# Mutations in a minibinder against a Shewanella exonuclease domain-containing protein

Target sequence: MSSVPGFTALARWRLSRRLNHEAEHCAVPWLAAYLASLTDLLSLPVPQMPLLAFDLEMTGLEPSVDEILSIGAVPIDGPRLTLTGAWHCLVAGDTGVGQSACIHGIVDQDLQQGTKLERALVELFARAKGRWLVAHHAPLDISFLTHAIEHLYGVNVSLPAIDTMALEHRRLQMTQQPQVEGGLRLAACRQRYGLPLYPAHNALMDAIGCGELLLAQKSAIQPASVIELLQ

Starting binder sequence: MRRLFRFLRRIARRLRRLHGRPTGNAGIGEVPPSLSDDPDRVIRYYYNAKTDIYTFYFADGSIVVAFFPDDDDD

Predicted complex (target, then binder):
């Protein structure tokens, strides 16, 4: 998206109209409240752009057959990622951990003691209220969230999100850098920006890593509106 | 926002004088308590010499990622 004023204003208007429509027609009160809170953000000055970086650990890549194992989230206010607001939640599974448990370091006993999916979603969106969601490869994580919401409540919703993978892909294309396998994974993107290497992979650490990547991307882009970061 | 980045640029310059620039690699270290004070006390940093990007860690648990592309030479 370019920073041409007329184009950005149209995109902002369309998003505002969509969010208002979704909030008005959403039968789930906490979700309607979340969607309504995003329309308020469109009128804020850019330096006050509040964000929530998040990550999901899942048993696989298919929302209809795979389950969310854990959720990590960390708030960002302007230039600051705030660890005191960090949150990590284990989600109770119906069928056990599956093959992803060994990769993520989660065992059956921990999952059986976790939070029910509905409660985890309510908590995530309470923390997201008044904040744009940020994820690395956001369409995947968003698809798990929207599928879970549809399964629990029968509600179809569109959740806007900032995708740090898409932003980095655009940057590599604009600078004509080679596209190597795995080069858009979070760690590779972070390394190209010279961000610290963190030793553990869990949903909270990946949410922090995603948020830090966005801060680097935001400094380089200098967006005039959040619209420049969406999609 | 601009005041924070101006402050962090000063911290970065002071750190370069105290420690020098790392040779082609990343630097990491504690920030002397004399360089900042509450509410913006900086306790730790990570620096990558190739990208010239700092990651600053504050005492209150916040993190800021900063570029200083027009920084003066030491």
């Amino acid at each position: 998206m370019s920073s041409v004023p007329g184009f950005t204003a149209l995109a902002r208007w369309r998003l505002s109209r969509r969010l208002n429509h979704e909030a008005e027609h959403c039968a789930v009160p906490w979700l309607a409240a979340y969607l309504a809170s995003l329309t308020d953000l469109l009128s804020l000055p850019v330096p006050q752009m509040p964000l929530l970086a998040f990550d999901l650990e899942m048993t696989g890549l298919e929302p209809s057959v795979d389950e969310i194992l854990s959720i990590g989230a960390v708030p960002i206010d302007g230039p600051r990622l705030t660890l005191t607001g960090a949150w990590h939640c284990l989600v109770a599974g119906d069928t056990g951990v599956g093959q992803s448990a060994c990769i993520h370091g989660i065992v059956d006993q921990d999952l059986q003691q976790g939070t029910k999916l509905e409660r985890a979603l309510v908590e995530l969106f309470a923390r997201a209220k008044g904040r744009w969601l940020v994820a690395h490869h956001a369409p995947l994580d968003i698809s798990f969230l929207t599928h879970a919401i549809e399964h629990l409540y029968g509600v179809n919703v569109s959740l806007p999100a900032i995708d740090t993978m898409a932003l980095e892909h655009r940057r590599l294309q604009m600078t004509q850098q080679p596209q190597v396998e795995g080069g858009l994974r979070l760690a590779a993107c972070r390394q190209r920006y010279g961000l610290p290497l963190y030793p553990a992979h869990n949903a909270l650490m990946d949410a922090i890593g995603c948020g830090e990547l966005l801060l680097a991307q935001k400094s380089a882009i200098q967006p005039a509106s959040v619209i420049e970061l969406l999609q | 926002m601009r005041r924070l980045f101006r402050f962090l640029r000063r911290i970065a310059r002071r750190l370069r004088r105290l420690h020098g620039r790392p040779t082609g690699n990343a630097g990491i270290g504690e920030v002397p308590p004399s360089l900042s004070d509450d509410p913006d006390r900086v306790i730790r940093y990570y620096y990558n010499a190739k990208t010239d990007i700092y990651t600053f860690y504050f005492a209150d648990g916040s993190i800021v990622v900063a570029f200083f592309p027009d920084d003066d030479d030491d």

All structures and binding effects described here were computed and are not experimental observations.

## G61E+F67L+D70P

In the binder's fourth strand, G61 formed a backbone hydrogen bond with target L83, and F67 rested against target S219. Loop residue D70 had no persistent target contact. Predicted affinity improved after G61E+F67L+D70P, and this variant became the current lead.

E61 kept the backbone bond and added packing against target T84, while L67 made a backbone hydrogen bond to S219. P70 stayed off the interface. These additions may have outweighed packing lost at binder L4, S62 and V65, although no single mutation could be credited.

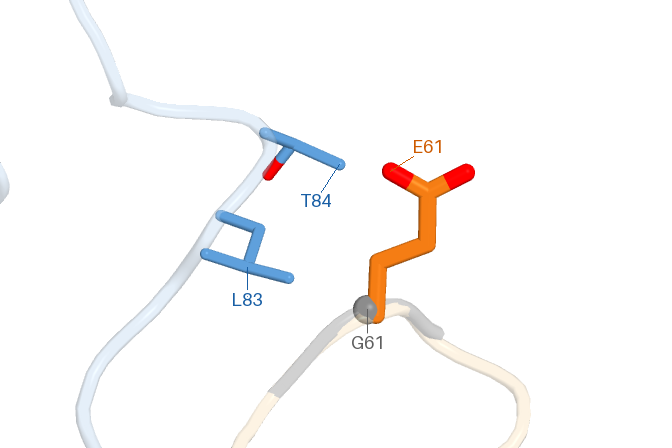
G61E beside target L83 and T84, with the old side chain gray, the new one orange and target residues blue. In every panel, a dashed line is a polar contact in that particular model; only those that persist from model to model count as bonds in the text.

## L15S+S36R+A66R

Binder L15, in the helix, and S36, in a loop, had no lasting target contacts, and A66 in the fourth strand grazed target S219. Modelling suggested much poorer binding for L15S+S36R+A66R than for the current lead.

The binder shifted, with R66 lying against target P79 while binder M1 and F5 lost their hold on that proline. S15 and R36 made no steady contact. The long arginine may have displaced the binder's N-terminal packing.

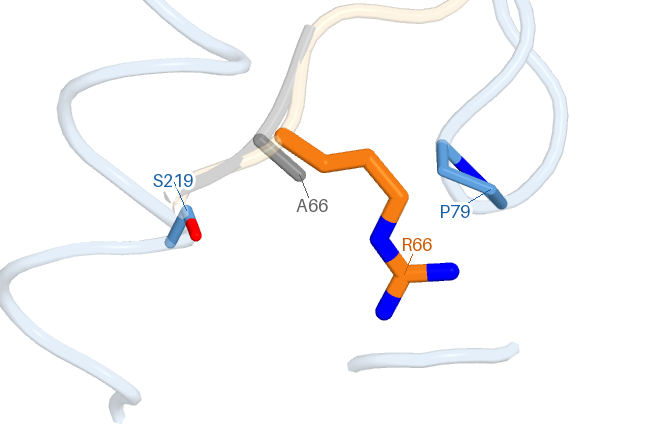
A66R with target P79 and S219.

## D60G+I63L

Binder loop residue D60 lightly touched target R80 and T84. I63, in the fourth strand, bonded through its backbone to target L81 and packed against L81 and L83. In predicted binding, D60G+I63L was a large step backward from the current lead.

No reliable binding pose emerged. Leucine is less suited to a strand than isoleucine, and glycine adds flexibility, so either could have loosened the pairing with the target's strand.

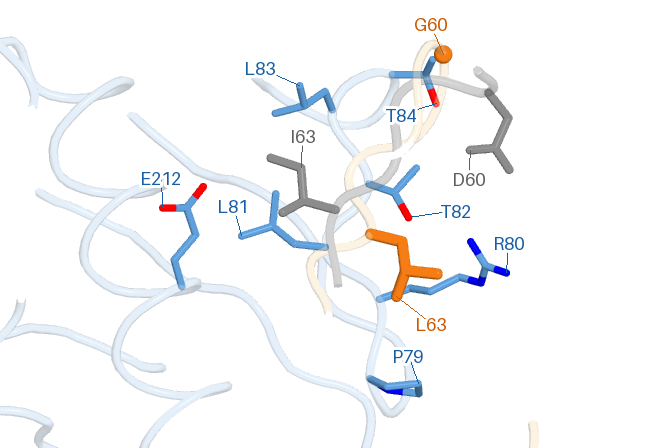
I63L and D60G overlaid on the earlier pose, near target R80, L81, L83 and T84.

## E61D+I63G+L67Y

Along the binder's fourth strand, E61 contacted target L83 and T84, I63 contacted L81 and L83, and L67 bonded to S219. When E61D+I63G+L67Y was introduced, the modelled complex was far weaker than that of the current lead.

The binder could not be placed with confidence. Removing the side chain at 63 plausibly cost both hydrophobic packing and strand stability, though the other mutations may have contributed.

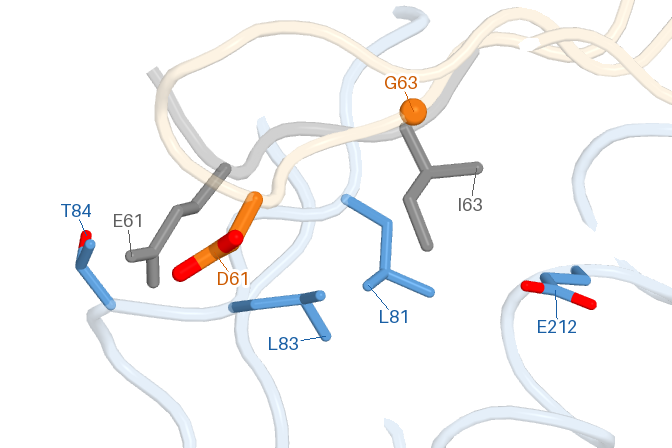
I63G and E61D overlaid on the earlier pose, near target L81, L83, T84 and E212.

## E61R+S62E

Binder E61 lay against target T84 and bonded to the L83 backbone, while its neighbour S62 hydrogen-bonded to target R80. The E61R+S62E variant was predicted to bind much less tightly than the current lead.

Its position on the target was uncertain. Glutamate might in principle pair with R80, but the tight space beside the paired strands may have suited serine's short polar side chain better. The charge reversal at 61 was another possible cause.

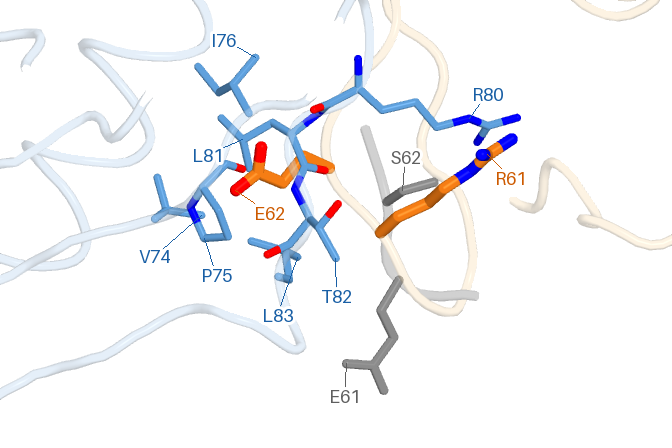
E61R and S62E overlaid on the earlier pose, near target R80, L81, T82 and L83.

## N48S+E61Q+V65K

N48, in the binder's second strand, packed against target G194, and E61 contacted target L83 and T84. Binder V65 sat on the target helix at E212, L215 and A216. The computed interaction of N48S+E61Q+V65K lost considerable strength against the current lead.

No dependable pose was found. Despite the nearby acidic E212, lysine was probably too long and polar for the compact, largely nonpolar site that valine occupied.

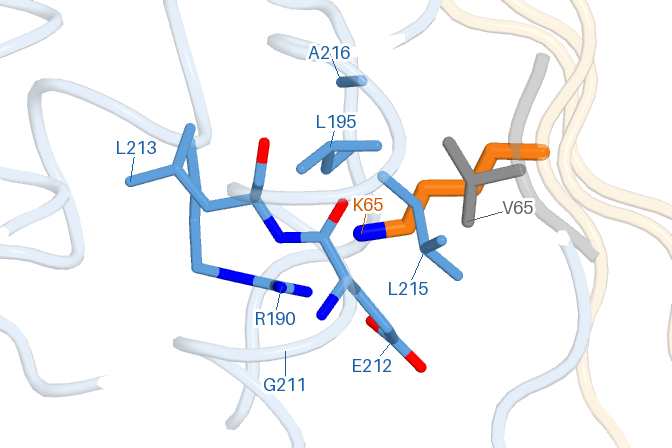
V65K overlaid on the earlier pose, near target L195, E212, L215 and A216.

## M1R+Y46F+S62N

Binder M1 packed against target P47 and P79, Y46 in the second strand covered target L195 and P196, and S62 bonded to target R80. Expected affinity after M1R+Y46F+S62N fell well below that of the current lead.

The model gave no trustworthy placement. A charge against the prolines, the missing tyrosine hydroxyl or a bulkier residue at 62 could each have been responsible.

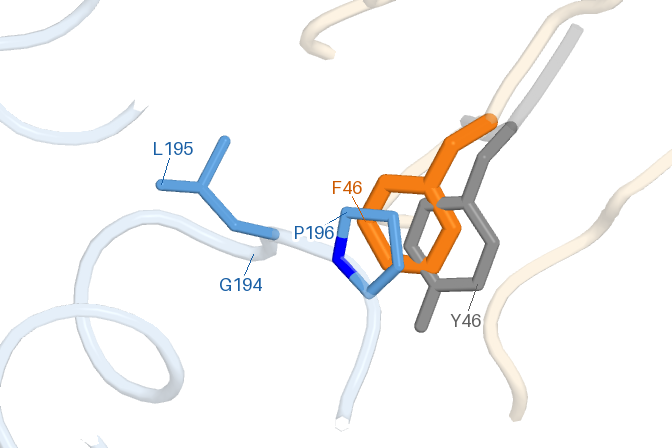
Y46F overlaid on the earlier pose, near target G194, L195 and P196.

## M1L+L4Q+V65L

Binder M1 touched target P47 and P79, helix residue L4 lay against target R80, and V65 met target E212, L215 and A216. Predictions for M1L+L4Q+V65L pointed to much poorer binding than for the current lead.

The pose was again unresolved. Leucine preserved hydrophobicity at 65, so its greater length and different branching may have mattered, as may the two N-terminal changes.

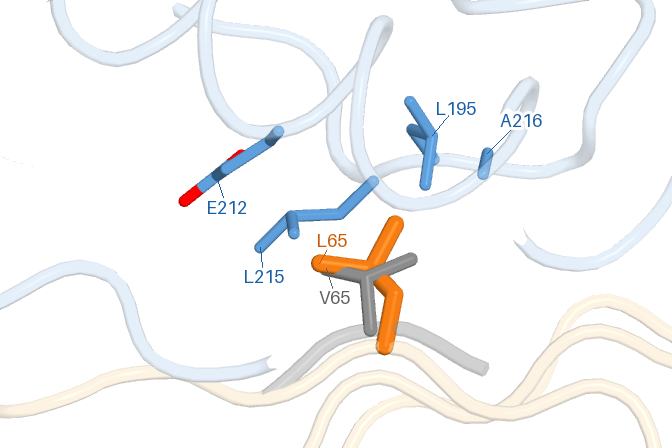
V65L overlaid on the earlier pose, near target L195, E212, L215 and A216.

## F7Y+L15S

F7 and L15 both lay in the binder's helix, without persistent target contacts. In terms of predicted binding, F7Y+L15S was an improvement, and it became the current lead, retaining G61E+F67L+D70P.

Neither new residue engaged the target steadily. Around target R80, binder S62 regained packing, while L4 lost its contact and D40 its salt bridge. These contacts did not explain the gain, which may have been indirect. The result also suggested that L15S was not the main liability in L15S+S36R+A66R.

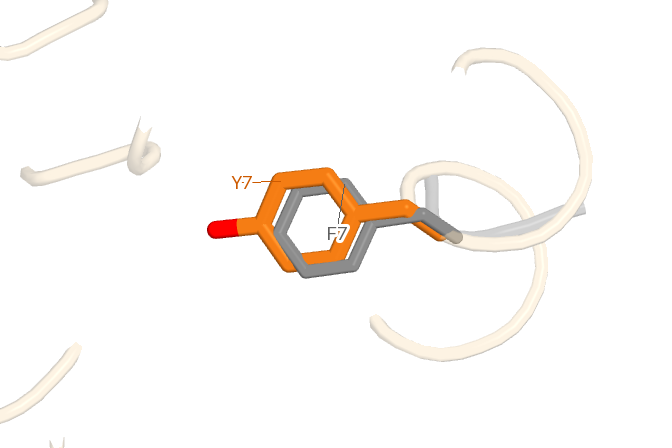
F7Y, with no target residue close enough to be drawn.

## Y46F+A66R

Binder Y46 packed against target L195 and P196, whereas A66 only brushed target S219. With Y46F+A66R introduced, the predicted complex was far weaker than that of the current lead.

The binder shifted, and F46 kept P196 but lost L195. R66 lay on target P79, and binder F5 moved from there to target L83, with M1 reaching L83 and A86. This echoed the earlier A66R variant, suggesting that arginine disturbed the seating of the helix.

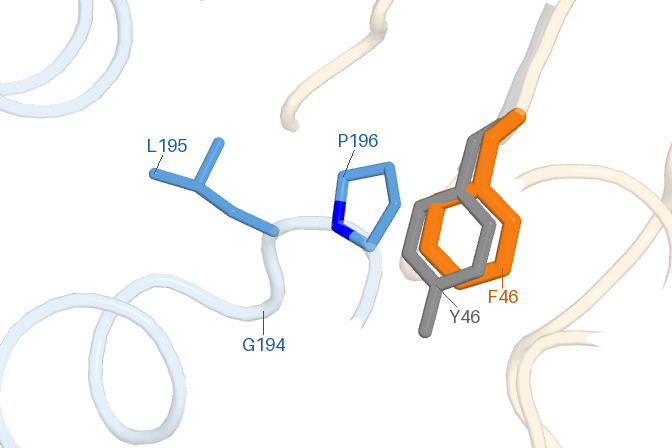
Y46F with target G194, L195 and P196.

## I11A+F58L+D73L

Binder I11, in the helix, and D73, in the tail, had no stable target contacts, and F58 in the third strand grazed target R80. The I11A+F58L+D73L variant was computed to bind much less tightly than the current lead.

The mutated positions made essentially the same contacts as before, and binder D40 and D60 gained salt bridges with R80. The interface therefore offered no explanation. Shrinking two hydrophobic residues might have altered the binder's internal packing.

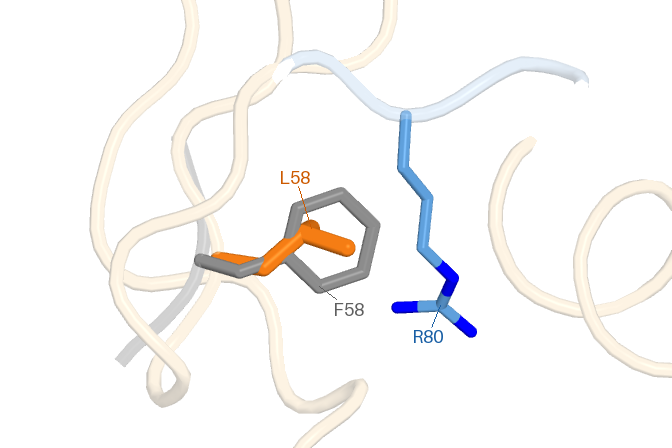
F58L with target R80.

## Y46F+F58L+A66R

Binder Y46 covered target L195 and P196, while F58 and A66 made marginal contact with target R80 and S219, respectively. The modelled interaction of Y46F+F58L+A66R lost much of the current lead's strength.

All three replacements kept those contacts. However, binder F5 again left target P79 for L83, joined by L8, and M1 reached target T84. Rearrangement of the helix was thus a plausible cause, even without R66 lying on P79.

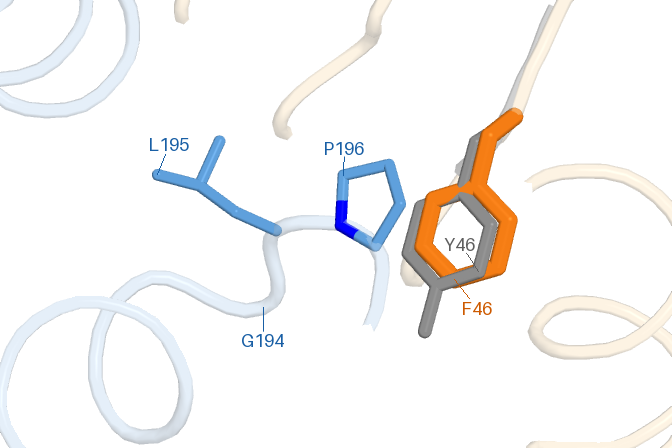
Y46F with target G194, L195 and P196.

## I11A+Y46F+A66R

Binder I11 had no regular target contact, Y46 lay on target L195 and P196, and A66 skimmed target S219. Predicted affinity after I11A+Y46F+A66R was reduced relative to the current lead, though less severely than with Y46F+A66R alone.

F46 and R66 kept the original contacts, and F5 once more lost target P79. Binder A11 now touched target Y198, L4 reached I208, and M1 met L83 and A86. In this background, the smaller residue at 11 may have let the helix settle into a partly compensating position.

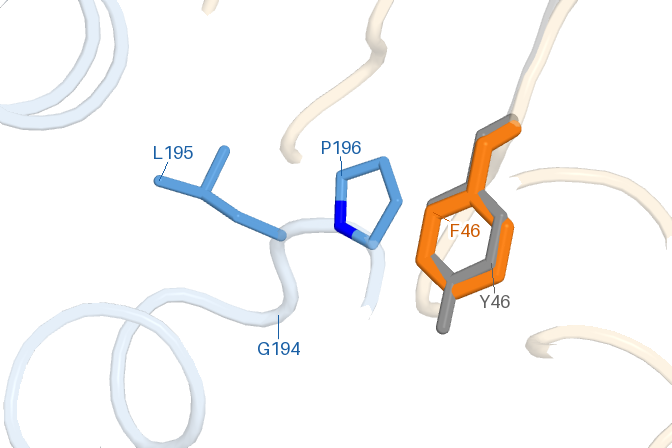
Y46F with target G194, L195 and P196.

## E61W+I63K

Binder E61 and I63 made backbone bonds to target L83 and L81, respectively. E61 also touched T84, and I63 packed against L81, L83 and E212. Modelling of E61W+I63K suggested poorer binding than for the current lead.

Both backbone bonds survived, and W61 rested on T84. K63 formed a salt bridge with E212 and a hydrogen bond to target Y198, but no longer packed against L81. Binder Y57 lost its own bond to Y198, and T55 lost target P196. The new polar contacts apparently did not repay these losses.

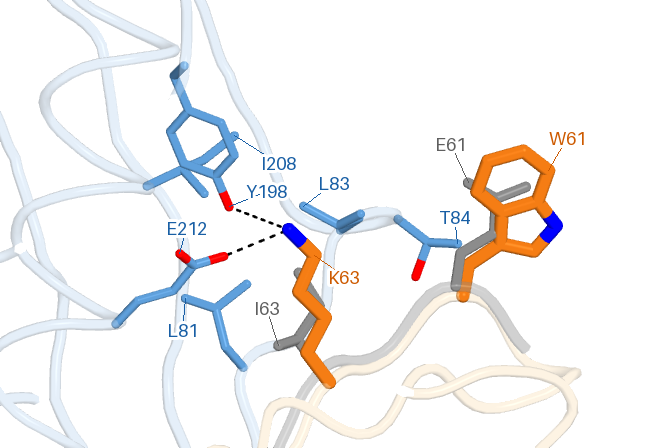
I63K and E61W with target L81, L83, T84, Y198, I208 and E212.

## I53K+S62A+L67M

I53, in the binder's third strand, packed against target Y193. Binder S62 both bonded to and lay against target R80, and L67 bonded to target S219. For predicted binding, I53K+S62A+L67M was a major setback from the current lead.

No convincing pose was obtained. Alanine removed the hydroxyl at 62, and lysine put a charge in place of a nonpolar contact with Y193. Since both larger and smaller replacements at 62 had accompanied losses, serine's combination of size and polarity may have mattered.

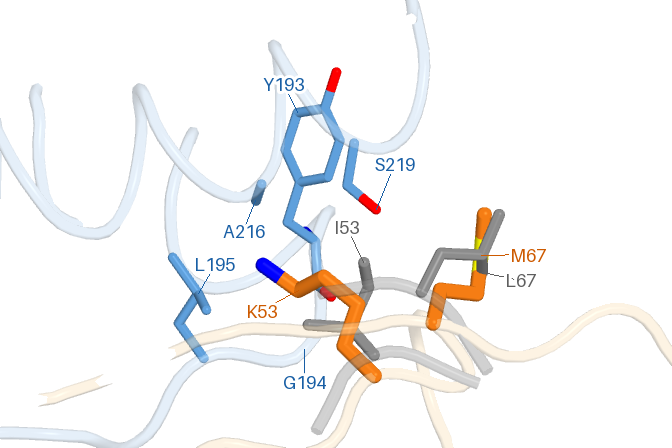
I53K and L67M overlaid on the earlier pose, near target Y193, G194, A216 and S219.

## I63V+V64K

Binder I63 packed against target L81, L83 and E212, and V64, on the opposite face of the strand, against target P79 and R80. When I63V+V64K was introduced, the computed complex was much weaker than that of the current lead.

V63 kept the backbone bond to L81 but packed only on L83. K64 merely grazed P79, R80 and L215, and binder F5 lost P79. Binder D40, D60 and F58 gained contacts with R80, including salt bridges from the aspartates, but these seemingly could not replace the nonpolar packing.

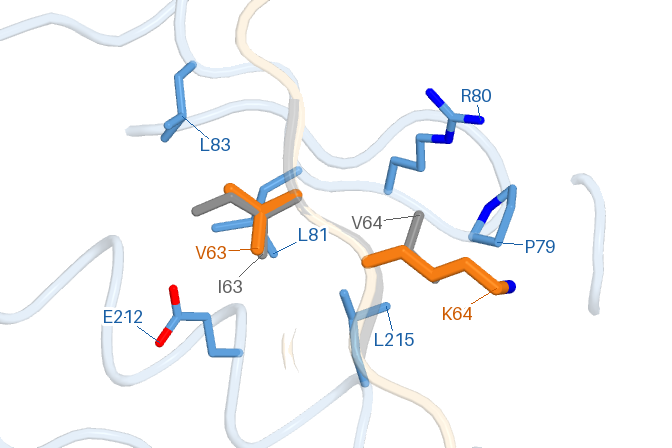
I63V and V64K with target P79, R80, L81, L83, E212 and L215.

## Y46T+I63V+V65K

Binder Y46 covered target L195 and P196, I63 met target L81, L83 and E212, and V65 sat on target E212, L215 and A216. The Y46T+I63V+V65K variant was expected to bind far less tightly than the current lead.

It had no well-defined pose. The combination removed an aromatic ring, shortened a hydrophobic side chain and added a charge, probably weakening neighbouring parts of the interface together.

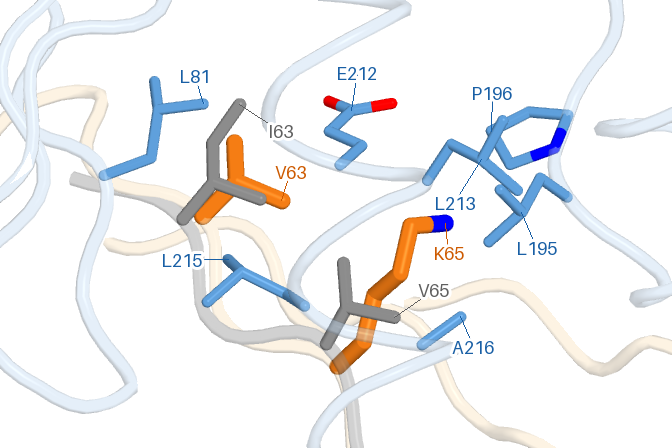
V65K and I63V overlaid on the earlier pose, near target L81, E212, L215 and A216.

## Final design and target preferences

The best design carried F7Y+L15S+G61E+F67L+D70P. It was predicted to bind far better than the starting binder, with a confidently modelled interface.

Final binder sequence: MRRLFRYLRRIARRSRRLHGRPTGNAGIGEVPPSLSDDPDRVIRYYYNAKTDIYTFYFADESIVVALFPPDDDD

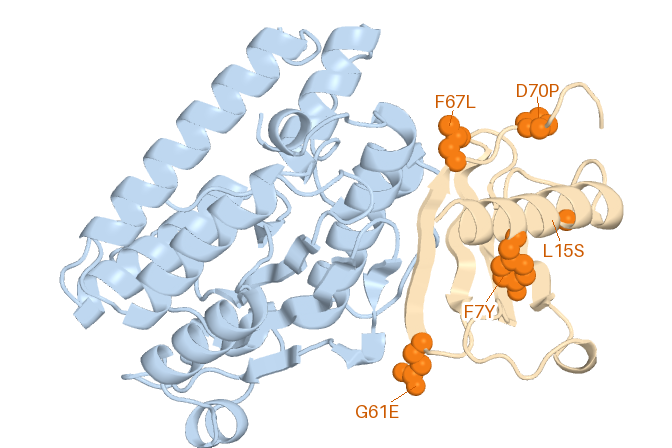
The final complex, with the target pale blue, the binder pale orange and side chains that differ from the start as orange spheres.

The predictions favored a binder strand paired with target L81 and L83 through the backbones of positions 63 and 61. Along it, they favored a small hydroxyl at 62 for target R80 and branched hydrophobic residues at 63 to 65: isoleucine against L81 and L83, valine against P79 and R80, and valine against E212, L215 and A216. Glutamate at 61 and leucine at 67 extended this surface to target T84 and S219.

Beside the strand, the favored design covered target Y193 to Y198 with binder Y46, N48, T51, I53, T55 and Y57, combining packing with hydrogen bonds from T51 and Y57. Binder M1 and F5 supplied nonpolar contact with target P79.

Because mutations were always combined, individual preferences remained inferences. The predictions argued against lysine at 63 to 65, changes of size at 62, 63 or 65, replacing Y46, and arginine at 66, which consistently accompanied the loss of F5 from P79. They favored preserving close nonpolar packing over adding salt bridges to target R80 or E212.